# Reading a Protein Interface, One Replacement at a Time

The target is a metallophosphoesterase from Actinomycetota, a member of a family of enzymes that typically use bound metal ions to cut phosphate esters. Facing it is a minibinder of 82 residues. Both the structures and the outcomes discussed here are computed; nobody has measured any of them.

Target sequence: MIRIAAAADIHCSEPLREHITHAFEQAAESADLVLLAGDLTTHGEPEQAAVLADACRDLQVPVVAVLGNHDYHANRSDEVCAVLSEAGIRVLQREFEIHEVNGVEVGIVGAKGFVGGFPGAELPDFGEPLLREVYRETTLEVEAIEAGLKAIAGCHRRIVLLHYAPIPETLIGEPESIWAFLGSSRLAAPIGAHRPDLVLHGHAHRGSFAGQLGPVPVRNVAVAVTGKDFELFDL

Starting design: GNEELLKEAKALRDEAKAKADAADAAGGSVPAISDYDTYELLLDFYSILVRIIERNPNSLPEQYQAIFDFFAKMAEDYEKEK

Here is the predicted structure of the unmutated complex.
């Protein structure tokens, strides 16, 4: 058995430094692995990423993260990633990683995810090539998730770490008019086909904690949804 | 060509920016964070629309009007639902 501490939408910034430091110390005492489902920074500034980096640098447990939409807002995401990586945080961008924790192999597929919506609430492309690039970005996310799930198929535990939502059930509570900005049902296809043990996401701050994709639990770990610094999962 | 549509798209882009900035300044409440996320994405899409119109000064107005109308209605519906 392994215990995971997970959160999304922590929106690190300098005023939150002491809170963030304490929260990660508590997570390291409570869990074997920390997973962060995007929106690590308030505006995607490297100085905000440094708050998270400082909290994690000497932590005795692995920290694995994906980026969210906030982490791109300043167009400095490469610098954000560099700051986090120098502190030992594994930032997955359409990638997978395998960790061994207490003799358990844990495979983690990480991707930001992207927009597109859900049946009945989709973004149309209007036949415009530039708008079709939006759909192409989500296609790249979907392909990476499937490739990652194939790569970790032999692991004892398999986790998909996303920022955007793969199913609409965890969006209940958000205005339906914006569900197309909160995720894409296309993300669910590889998850349904490969049946990982857990899917984590954030982004839907007014959404719901729990959903299911067949036998696969999908959990919205945005801090506003859980009401906690970290949600704990035993796998 | 598409000068009026471009003016309208820029106005919505600027409005989305102003609303995102106001939400950011309001702080970390859930409604403020949700507004920030929504208007930042609308800003991104309106910025794309502005770029498309600028690159296509003689393009057919109906096609771009449909794109514009879709995002304008999404923003309107969001304001009513939230």
């Amino acid at each position: 058995m392994i215990r995971i501490a997970a959160a999304a939408d922590i929106h690190c910034s300098e005023p939150l430094r002491e809170h963030i430091t304490h929260a990660f110390e508590q997570a390291a005492e409570s869990a074997d692995l920390v997973l962060l489902a995007g929106d690590l920074t308030t505006h995607g500034e490297p100085e905000q990423a440094a708050v998270l980096a400082d909290a994690c640098r000497d932590l005795q447990v692995p920290v694995v993260a994906v980026l969210g939409n906030h982490d791109y807002h300043a167009n400095r995401s490469d610098e954000v990633c560099a700051v986090l990586s120098e502190a030992g945080i594994r930032v997955l961008q359409r990638e997978f990683e395998i960790h061994e924790v207490n003799g358990v192999e844990v495979g983690i597929v990480g991707a930001k995810g992207f927009v597109g919506g859900f049946p009945g609430a989709e973004l149309p492309d209007f036949g415009e090539p530039l708008l079709r690039e939006v759909y192409r970005e989500t296609t790249l996310e979907v392909e990476a998730i499937e490739a990652g799930l194939k790569a970790i198929a032999g692991c004892h535990r398999r986790i998909v770490l996303l920022h955007y939502a793969p199913i609409p059930e965890t969006l209940i509570g958000e205005p339906e008019s914006i569900w197309a900005f909160l995720g894409s049902s296309r993300l669910a296809a590889p998850i349904g086909a490969h049946r990982p043990d857990l899917v984590l996401h954030g982004h839907a701050h007014r959404g719901s904690f729990a959903g299911q994709l067949g036998p696969v639990p999908v959990r919205n770990v945005a801090v506003a949804v859980t009401g906690k610094d970290f949600e704990l999962f035993d796998l | 060509g598409n000068e009026e549509l471009l003016k309208e798209a820029k106005a919505l882009r600027d409005e989305a920016k102003a609303k995102a900035d106001a939400a950011d300044a309001a702080g970390g409440s859930v409604p403020a964070i949700s507004d920030y996320d929504t208007y930042e994405l609308l800003l991104d899409f309106y910025s794309i629309l502005v770029r498309i119109i600028e690159r296509n000064p003689n393009s057919l107005p109906e096609q771009y009007q449909a794109i514009f109308d879709f995002f304008a209605k999404m923003a309107e519906d969001y304001e009513k639902e939230k």

How does the starting design sit? In the modelled complex, its second and third helices do most of the work. At one end of helix 2, the binder's Tyr36 and Asp37 meet target histidines, His70 among them. Further along, the binder's Leu41, Leu42 and Phe45 rest against the target's Phe181, an exposed aromatic ring. Helix 3 lies over two target loops. Its Ile67, Phe70 and Phe71 cover an oily stretch that includes Leu123 and Phe126, while Tyr78 and Glu81 reach the segment from Pro175 to Ile178. So the surface is mixed: histidines, grease, and a loop with polar backbone on offer.

This starting design is the first reference. Each trial alters the current reference, and a replacement is carried forward only if the prediction favors it.

## Trial 1: F45M

Q: The binder's Phe45, in helix 2, packs against the target's Val134 and Phe181. What happens when a flexible methionine takes its place?

A: F45M comes out behind in the prediction, so the reference stays as it is. Met45 still touches Phe181 but loses Val134, and the whole binder settles into a shifted pose. Asp44 gains hydrogen bonds to the target's Asn69 and His73, while Asp37 loses its bond to His70. A likely reason is that methionine, though greasy, lacks the broad aromatic ring that suits this pocket.

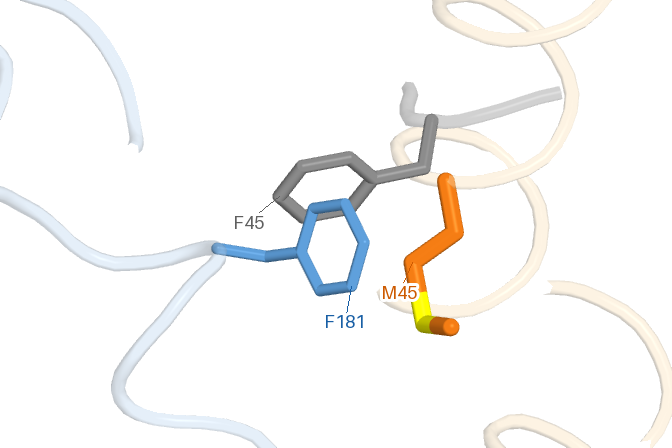
F45M, with the old binder laid onto the new pose: old side chain gray, new one orange, and the target's Phe181 blue. Dashes in these pictures mark polar contacts in a single prediction; some don't hold up in repeat predictions, and the text doesn't count them.

## Trial 2: E81M

Q: Near the end of helix 3, the binder's Glu81 packs on the target's Pro175 and hydrogen-bonds to Ser177, both to its side chain and to its backbone. Can methionine, similar in length but uncharged, stand in?

A: By the model, the E81M design is less likely to bind, and the reference is kept. No trustworthy placement emerges, so there are no new contacts to read. The plausible loss is hydrogen bonding, which methionine's side chain cannot replace in kind.

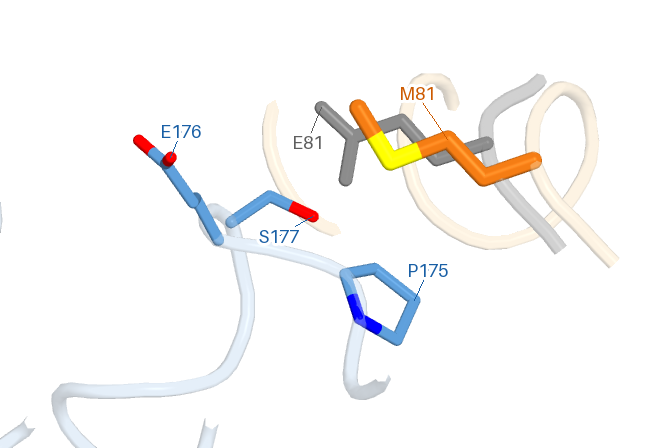
E81M beside the target's Pro175, Glu176 and Ser177.

## Trial 3: L42F

Q: The binder's Leu42, in helix 2, packs on the target's Phe181. What does a larger, aromatic side chain do there?

A: Predicted binding is improved, and L42F enters the reference. Phe42 keeps the contact with Phe181, and elsewhere the binder's Ile52 now packs on the target's Glu128. The contact list barely changes at position 42 itself, but a bigger aromatic surface against an aromatic partner probably helps.

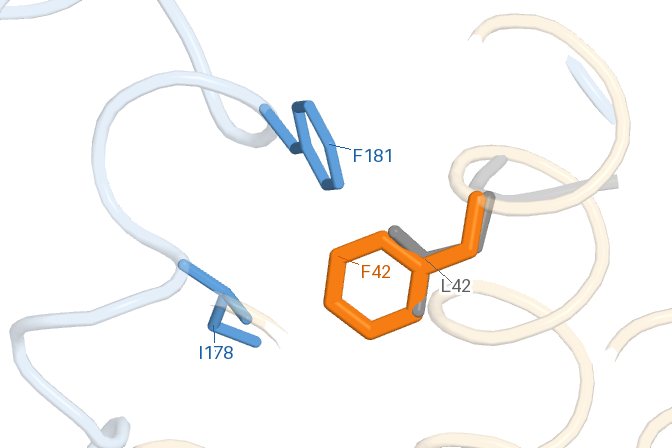
L42F beside the target's Ile178 and Phe181.

## Trial 4: L41A

Q: Next door, the binder's Leu41 also packs on the target's Phe181. With Phe42 now in place, what follows from trimming Leu41 to alanine?

A: This one is expected to reduce affinity, and Leu41 stays in the reference. Ala41 touches Phe181 and Ile178, yet the pose shifts: the binder's Asp37 loses its hydrogen bond to His70 and moves close to Glu174, another negative charge, while Glu40 lets go of His73. The shift, more than the lost bulk, may be what costs here.

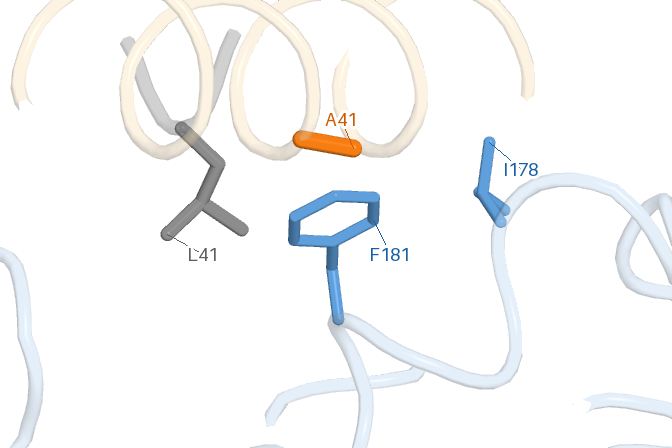
L41A beside the target's Ile178 and Phe181.

## Trial 5: E81K

Q: Back to the binder's Glu81, which in this reference packs on Pro175 and hydrogen-bonds to Ser177 and to the backbone of Glu176. What if its charge is reversed with lysine?

A: Predicted binding is greatly reduced, and the reference does not move. Again the model gives no placement it trusts. A positive charge near the target's Glu176 might sound helpful, so simple charge attraction does not account for the result. Losing glutamate's particular hydrogen bonds is the likelier cause, in keeping with E81M.

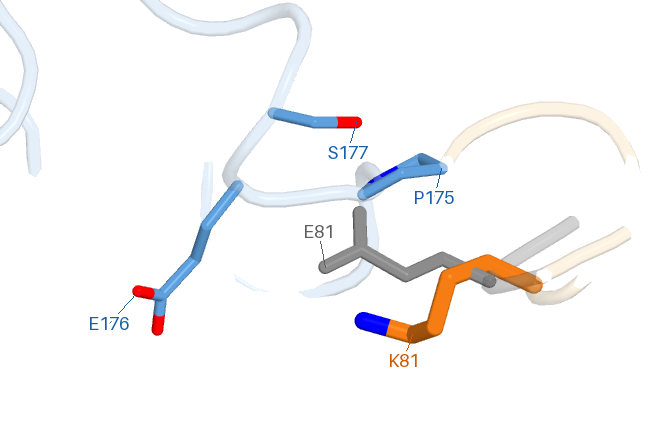
E81K beside the target's Pro175, Glu176 and Ser177.

## Trial 6: Y36K

Q: At the start of helix 2, the binder's Tyr36 packs among the target's His43, His70 and His73, and hydrogen-bonds to His73. Could a long, charged lysine serve instead?

A: The Y36K design falls far behind in the prediction, and Tyr36 remains. No dependable pose is found. Tyrosine offers the histidines a flat ring as well as a polar group; lysine has no ring, which probably matters here.

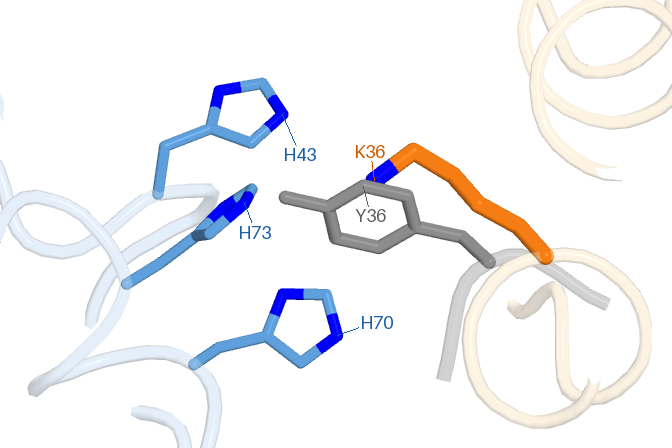
Y36K beside the target's His43, His70 and His73.

## Trial 7: E40R and R51A

Q: Two replacements arrive together in helix 2. The binder's Glu40 packs on the target's His73, and its Arg51 packs on Leu130. What if the first becomes arginine and the second alanine?

A: The pair comes out ahead in the prediction, and both E40R and R51A are carried forward. Arg40 still packs on His73, while Ala51 hardly reaches Leu130. Nearby, the binder's Ile48 and Ile52 now pack on the target's Leu131, and Gln63 hydrogen-bonds to the backbone of Phe126. The added greasy contact may contribute, but the trial cannot say which replacement deserves the credit.

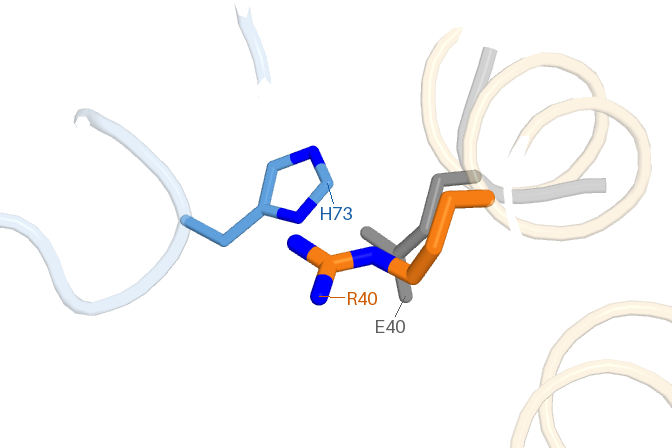
E40R beside the target's His73.

## Trial 8: K82Y

Q: The binder's last residue, Lys82, only grazes the target's Arg206. What does a large aromatic tyrosine bring?

A: Despite more contact, K82Y is less likely to bind, by the model, and Lys82 is retained. Tyr82 packs on Pro175 and Arg206 and hydrogen-bonds to the backbone of Gly173. Meanwhile the neighboring Glu81 loses its hydrogen bond to the backbone of Ser177. That loss may outweigh the gains.

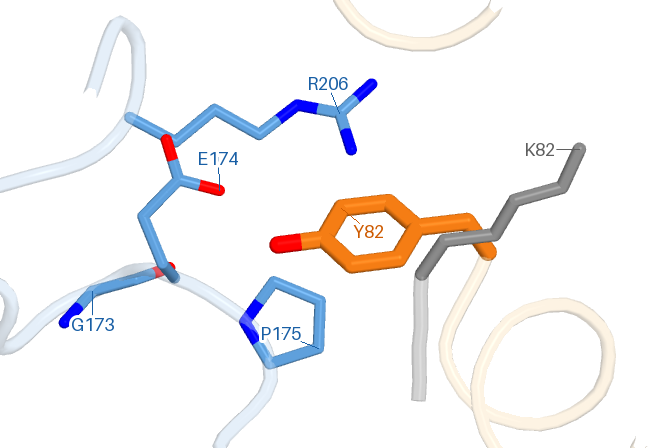
K82Y beside the target's Gly173, Glu174, Pro175 and Arg206.

## Trial 9: Y78R

Q: In helix 3, the binder's Tyr78 packs on the target's Pro175 and Ile178. Would arginine, long and positively charged, manage the same job?

A: Y78R is expected to reduce affinity severely, so Tyr78 keeps its place. The model cannot settle on a pose. Swapping an aromatic ring for a charged chain against proline and isoleucine is a poor match in polarity, which is the likely reason.

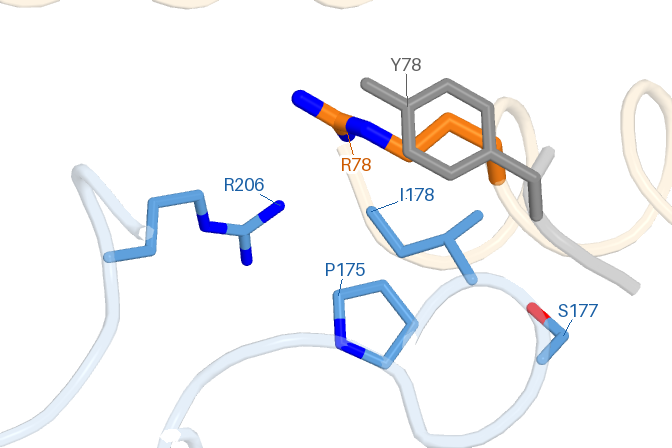
Y78R beside the target's Pro175, Ser177, Ile178 and Arg206.

## Trial 10: K82E

Q: Lys82 returns, still only grazing the target's Arg206. Glutamate would put a negative charge near that positive one. Is this an easy gain?

A: Predicted binding is much reduced, and the reference holds. The expected salt bridge with Arg206 does form. Elsewhere, however, the binder's Phe45 and Ile48 lose Leu131, and Gln63 loses its hydrogen bond to the backbone of Phe126. Those losses fit the outcome, but nothing in the contacts shows why a change at the chain's end should bring them about.

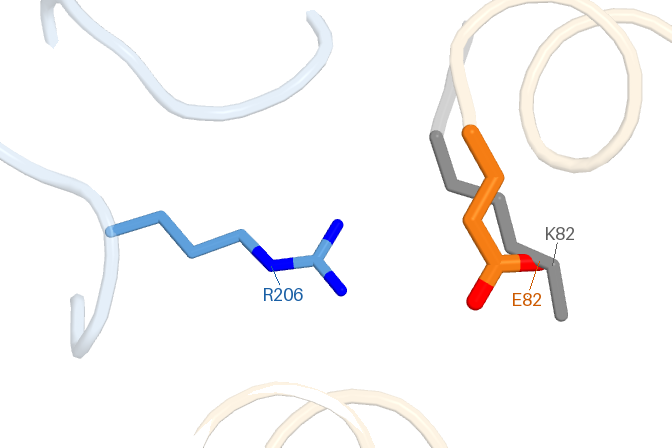
K82E beside the target's Arg206.

## Trial 11: G28Q and Q63K

Q: Another pair. The binder's Gly28, in a loop, has no steady contact with the target. Its Gln63, in helix 3, hydrogen-bonds to Glu128 and to the backbone of Phe126. What if they become glutamine and lysine?

A: The design moves far ahead in the prediction, and both G28Q and Q63K join the reference. Gln28 merely brushes the target's Thr42, whereas Lys63 packs on Glu128 and forms a salt bridge with it. The binder's Thr38 also reaches Ile178, and Met74 reaches Leu123. Opposite charges at position 63 offer the clearest explanation, though the two replacements were never separated.

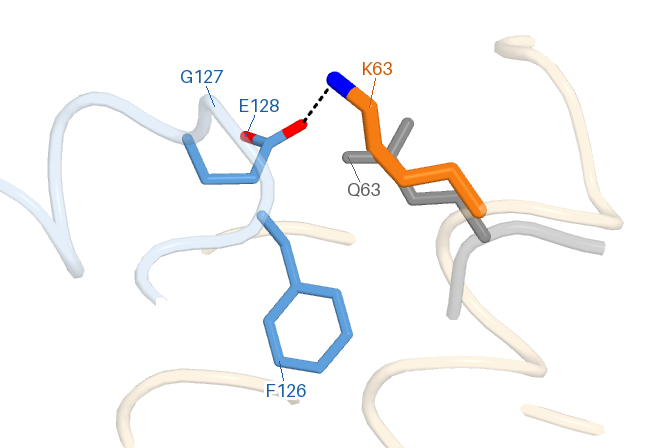
Q63K beside the target's Phe126, Gly127 and Glu128.

## Trial 12: I67W and M74E

Q: Both positions lie in helix 3. The binder's Ile67 packs on the target's Phe126 and Leu131; Met74 packs on Leu123, Ser177 and Phe181. What if the first becomes tryptophan and the second glutamate?

A: By the model, this design is far less likely to bind, and neither replacement is kept. Trp67 holds on to both of its partners, but Glu74 retains only Ser177. Tyr36 also loses its hydrogen bond to His73. A charged side chain beside Leu123 and Phe181 is a plausible culprit, though the trial does not clear the bulky tryptophan.

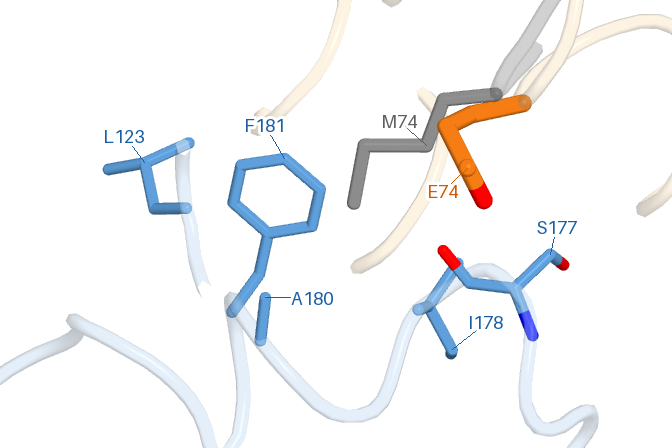
M74E beside the target's Leu123, Ser177, Ile178, Ala180 and Phe181.

## Trial 13: L41A

Q: L41A comes round again, but on a different reference, which now also carries E40R, R51A, G28Q and Q63K. The binder's Leu41 still packs on the target's Phe181. Does the earlier answer hold?

A: This time predicted binding is improved, and L41A is carried forward. Ala41 keeps touching Phe181, and the one listed loss is Thr38's contact with Ile178. The contacts do not explain the gain. They suggest only that the changed surroundings now tolerate the smaller side chain, without the shift in pose seen before.

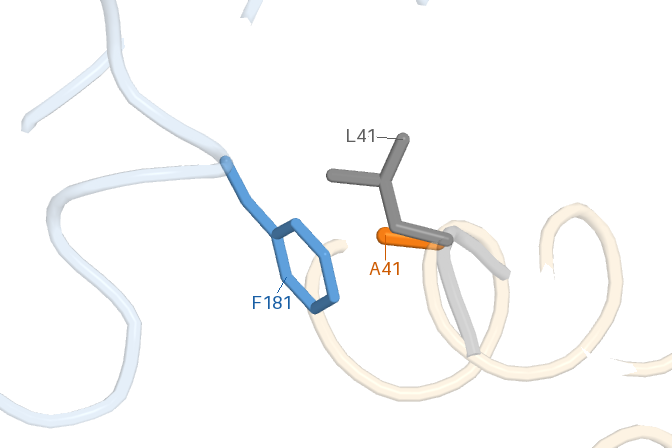
L41A beside the target's Phe181.

## Trial 14: I33T

Q: At the start of helix 2, the binder's Ile33 packs on the target's His11 and His205. What does the smaller, more polar threonine do?

A: I33T comes out behind in the prediction, and Ile33 stays. Thr33 scarcely meets His205, though the binder's Pro31 picks up His11. Asp37 loses its hydrogen bond to Asn69, and Glu81 loses one to the backbone of Glu176. Reduced greasy bulk at position 33 is the likely starting point.

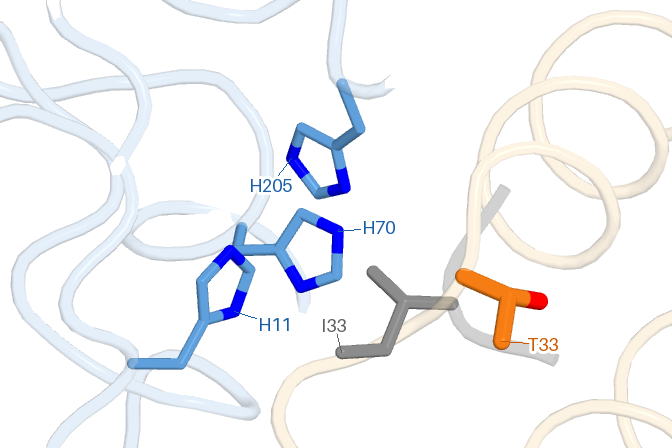
I33T beside the target's His11, His70 and His205.

## Trial 15: Y78I and K82Q

Q: The binder's Tyr78 packs on the target's Pro175 and Ile178, and its backbone hydrogen-bonds to Ser177. Lys82 hardly touches Pro175 and Arg206. What if they become isoleucine and glutamine?

A: The pair is expected to reduce affinity by a wide margin, and neither is adopted. Ile78 touches Ser177 and Ile178 but loses Pro175 and the backbone hydrogen bond. Gln82 still only skims Arg206. Isoleucine is greasy but not aromatic, so the missing ring may matter, although the effects of the two replacements cannot be divided.

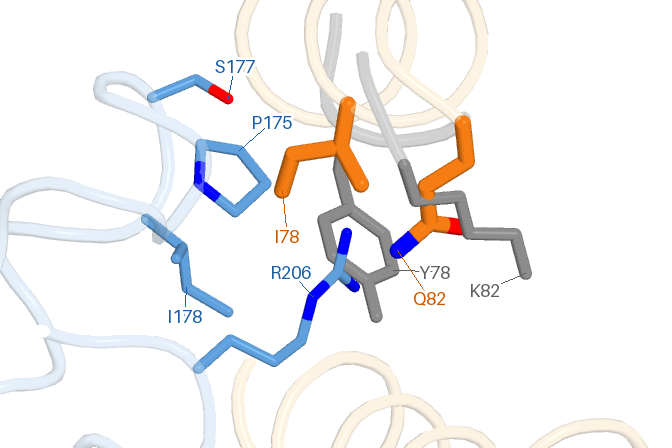
Y78I and K82Q beside the target's Pro175, Ser177, Ile178 and Arg206.

## The Design That Leads

The best design is therefore the reference left by the second L41A trial. It carries G28Q, E40R, L41A, L42F, R51A and Q63K, and its predicted binding is far better than that of the starting design.

Final design: GNEELLKEAKALRDEAKAKADAADAAGQSVPAISDYDTYRAFLDFYSILVAIIERNPNSLPEKYQAIFDFFAKMAEDYEKEK

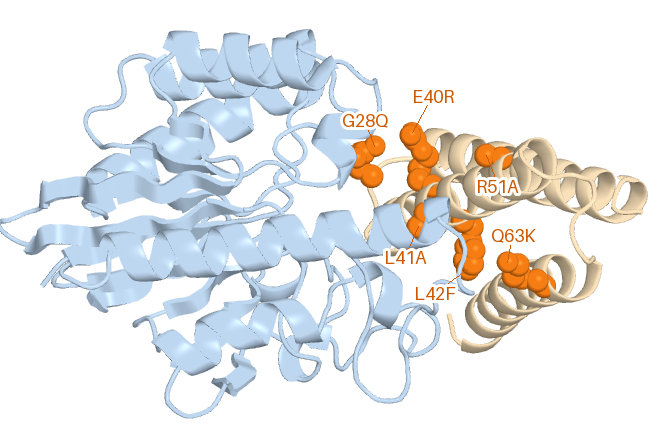
The whole final complex, target pale blue and binder pale orange, with the side chains that differ from the start as orange spheres.

## What This Target Wants from a Binder

Where should a designer's attention go? Toward the target's histidines, the predictions favor an aromatic residue with a polar group at binder position 36 and a greasy, branched one at 33. Lysine and threonine, respectively, fare worse.

Against the target's Phe181, they favor phenylalanine at positions 42 and 45. Position 41 depends on its surroundings: alanine loses on one reference and gains on another, so a rejected replacement can merit a second look. Greasy residues at 67 and 74 accompany the better designs, and a negative charge at 74 looks risky, though it was tried only alongside tryptophan at 67.

Along the loop from Pro175 to Ile178, the predictions favor tyrosine at 78 and glutamate at 81. Both replacements tried at 81 lose, which points to its hydrogen bonds. At 63, lysine opposite the target's Glu128 looks favorable, with the caution that G28Q came with it. Arginine at 40 and alanine at 51 also arrived as a pair, so their separate worth is unknown.

Finally, be wary of the chain's end. Tyrosine and glutamate at 82 each gain contacts with the target yet lose ground in the prediction, and glutamine, tried with Y78I, does no better. A new contact, even a salt bridge, is worth little if the rest of the interface slips.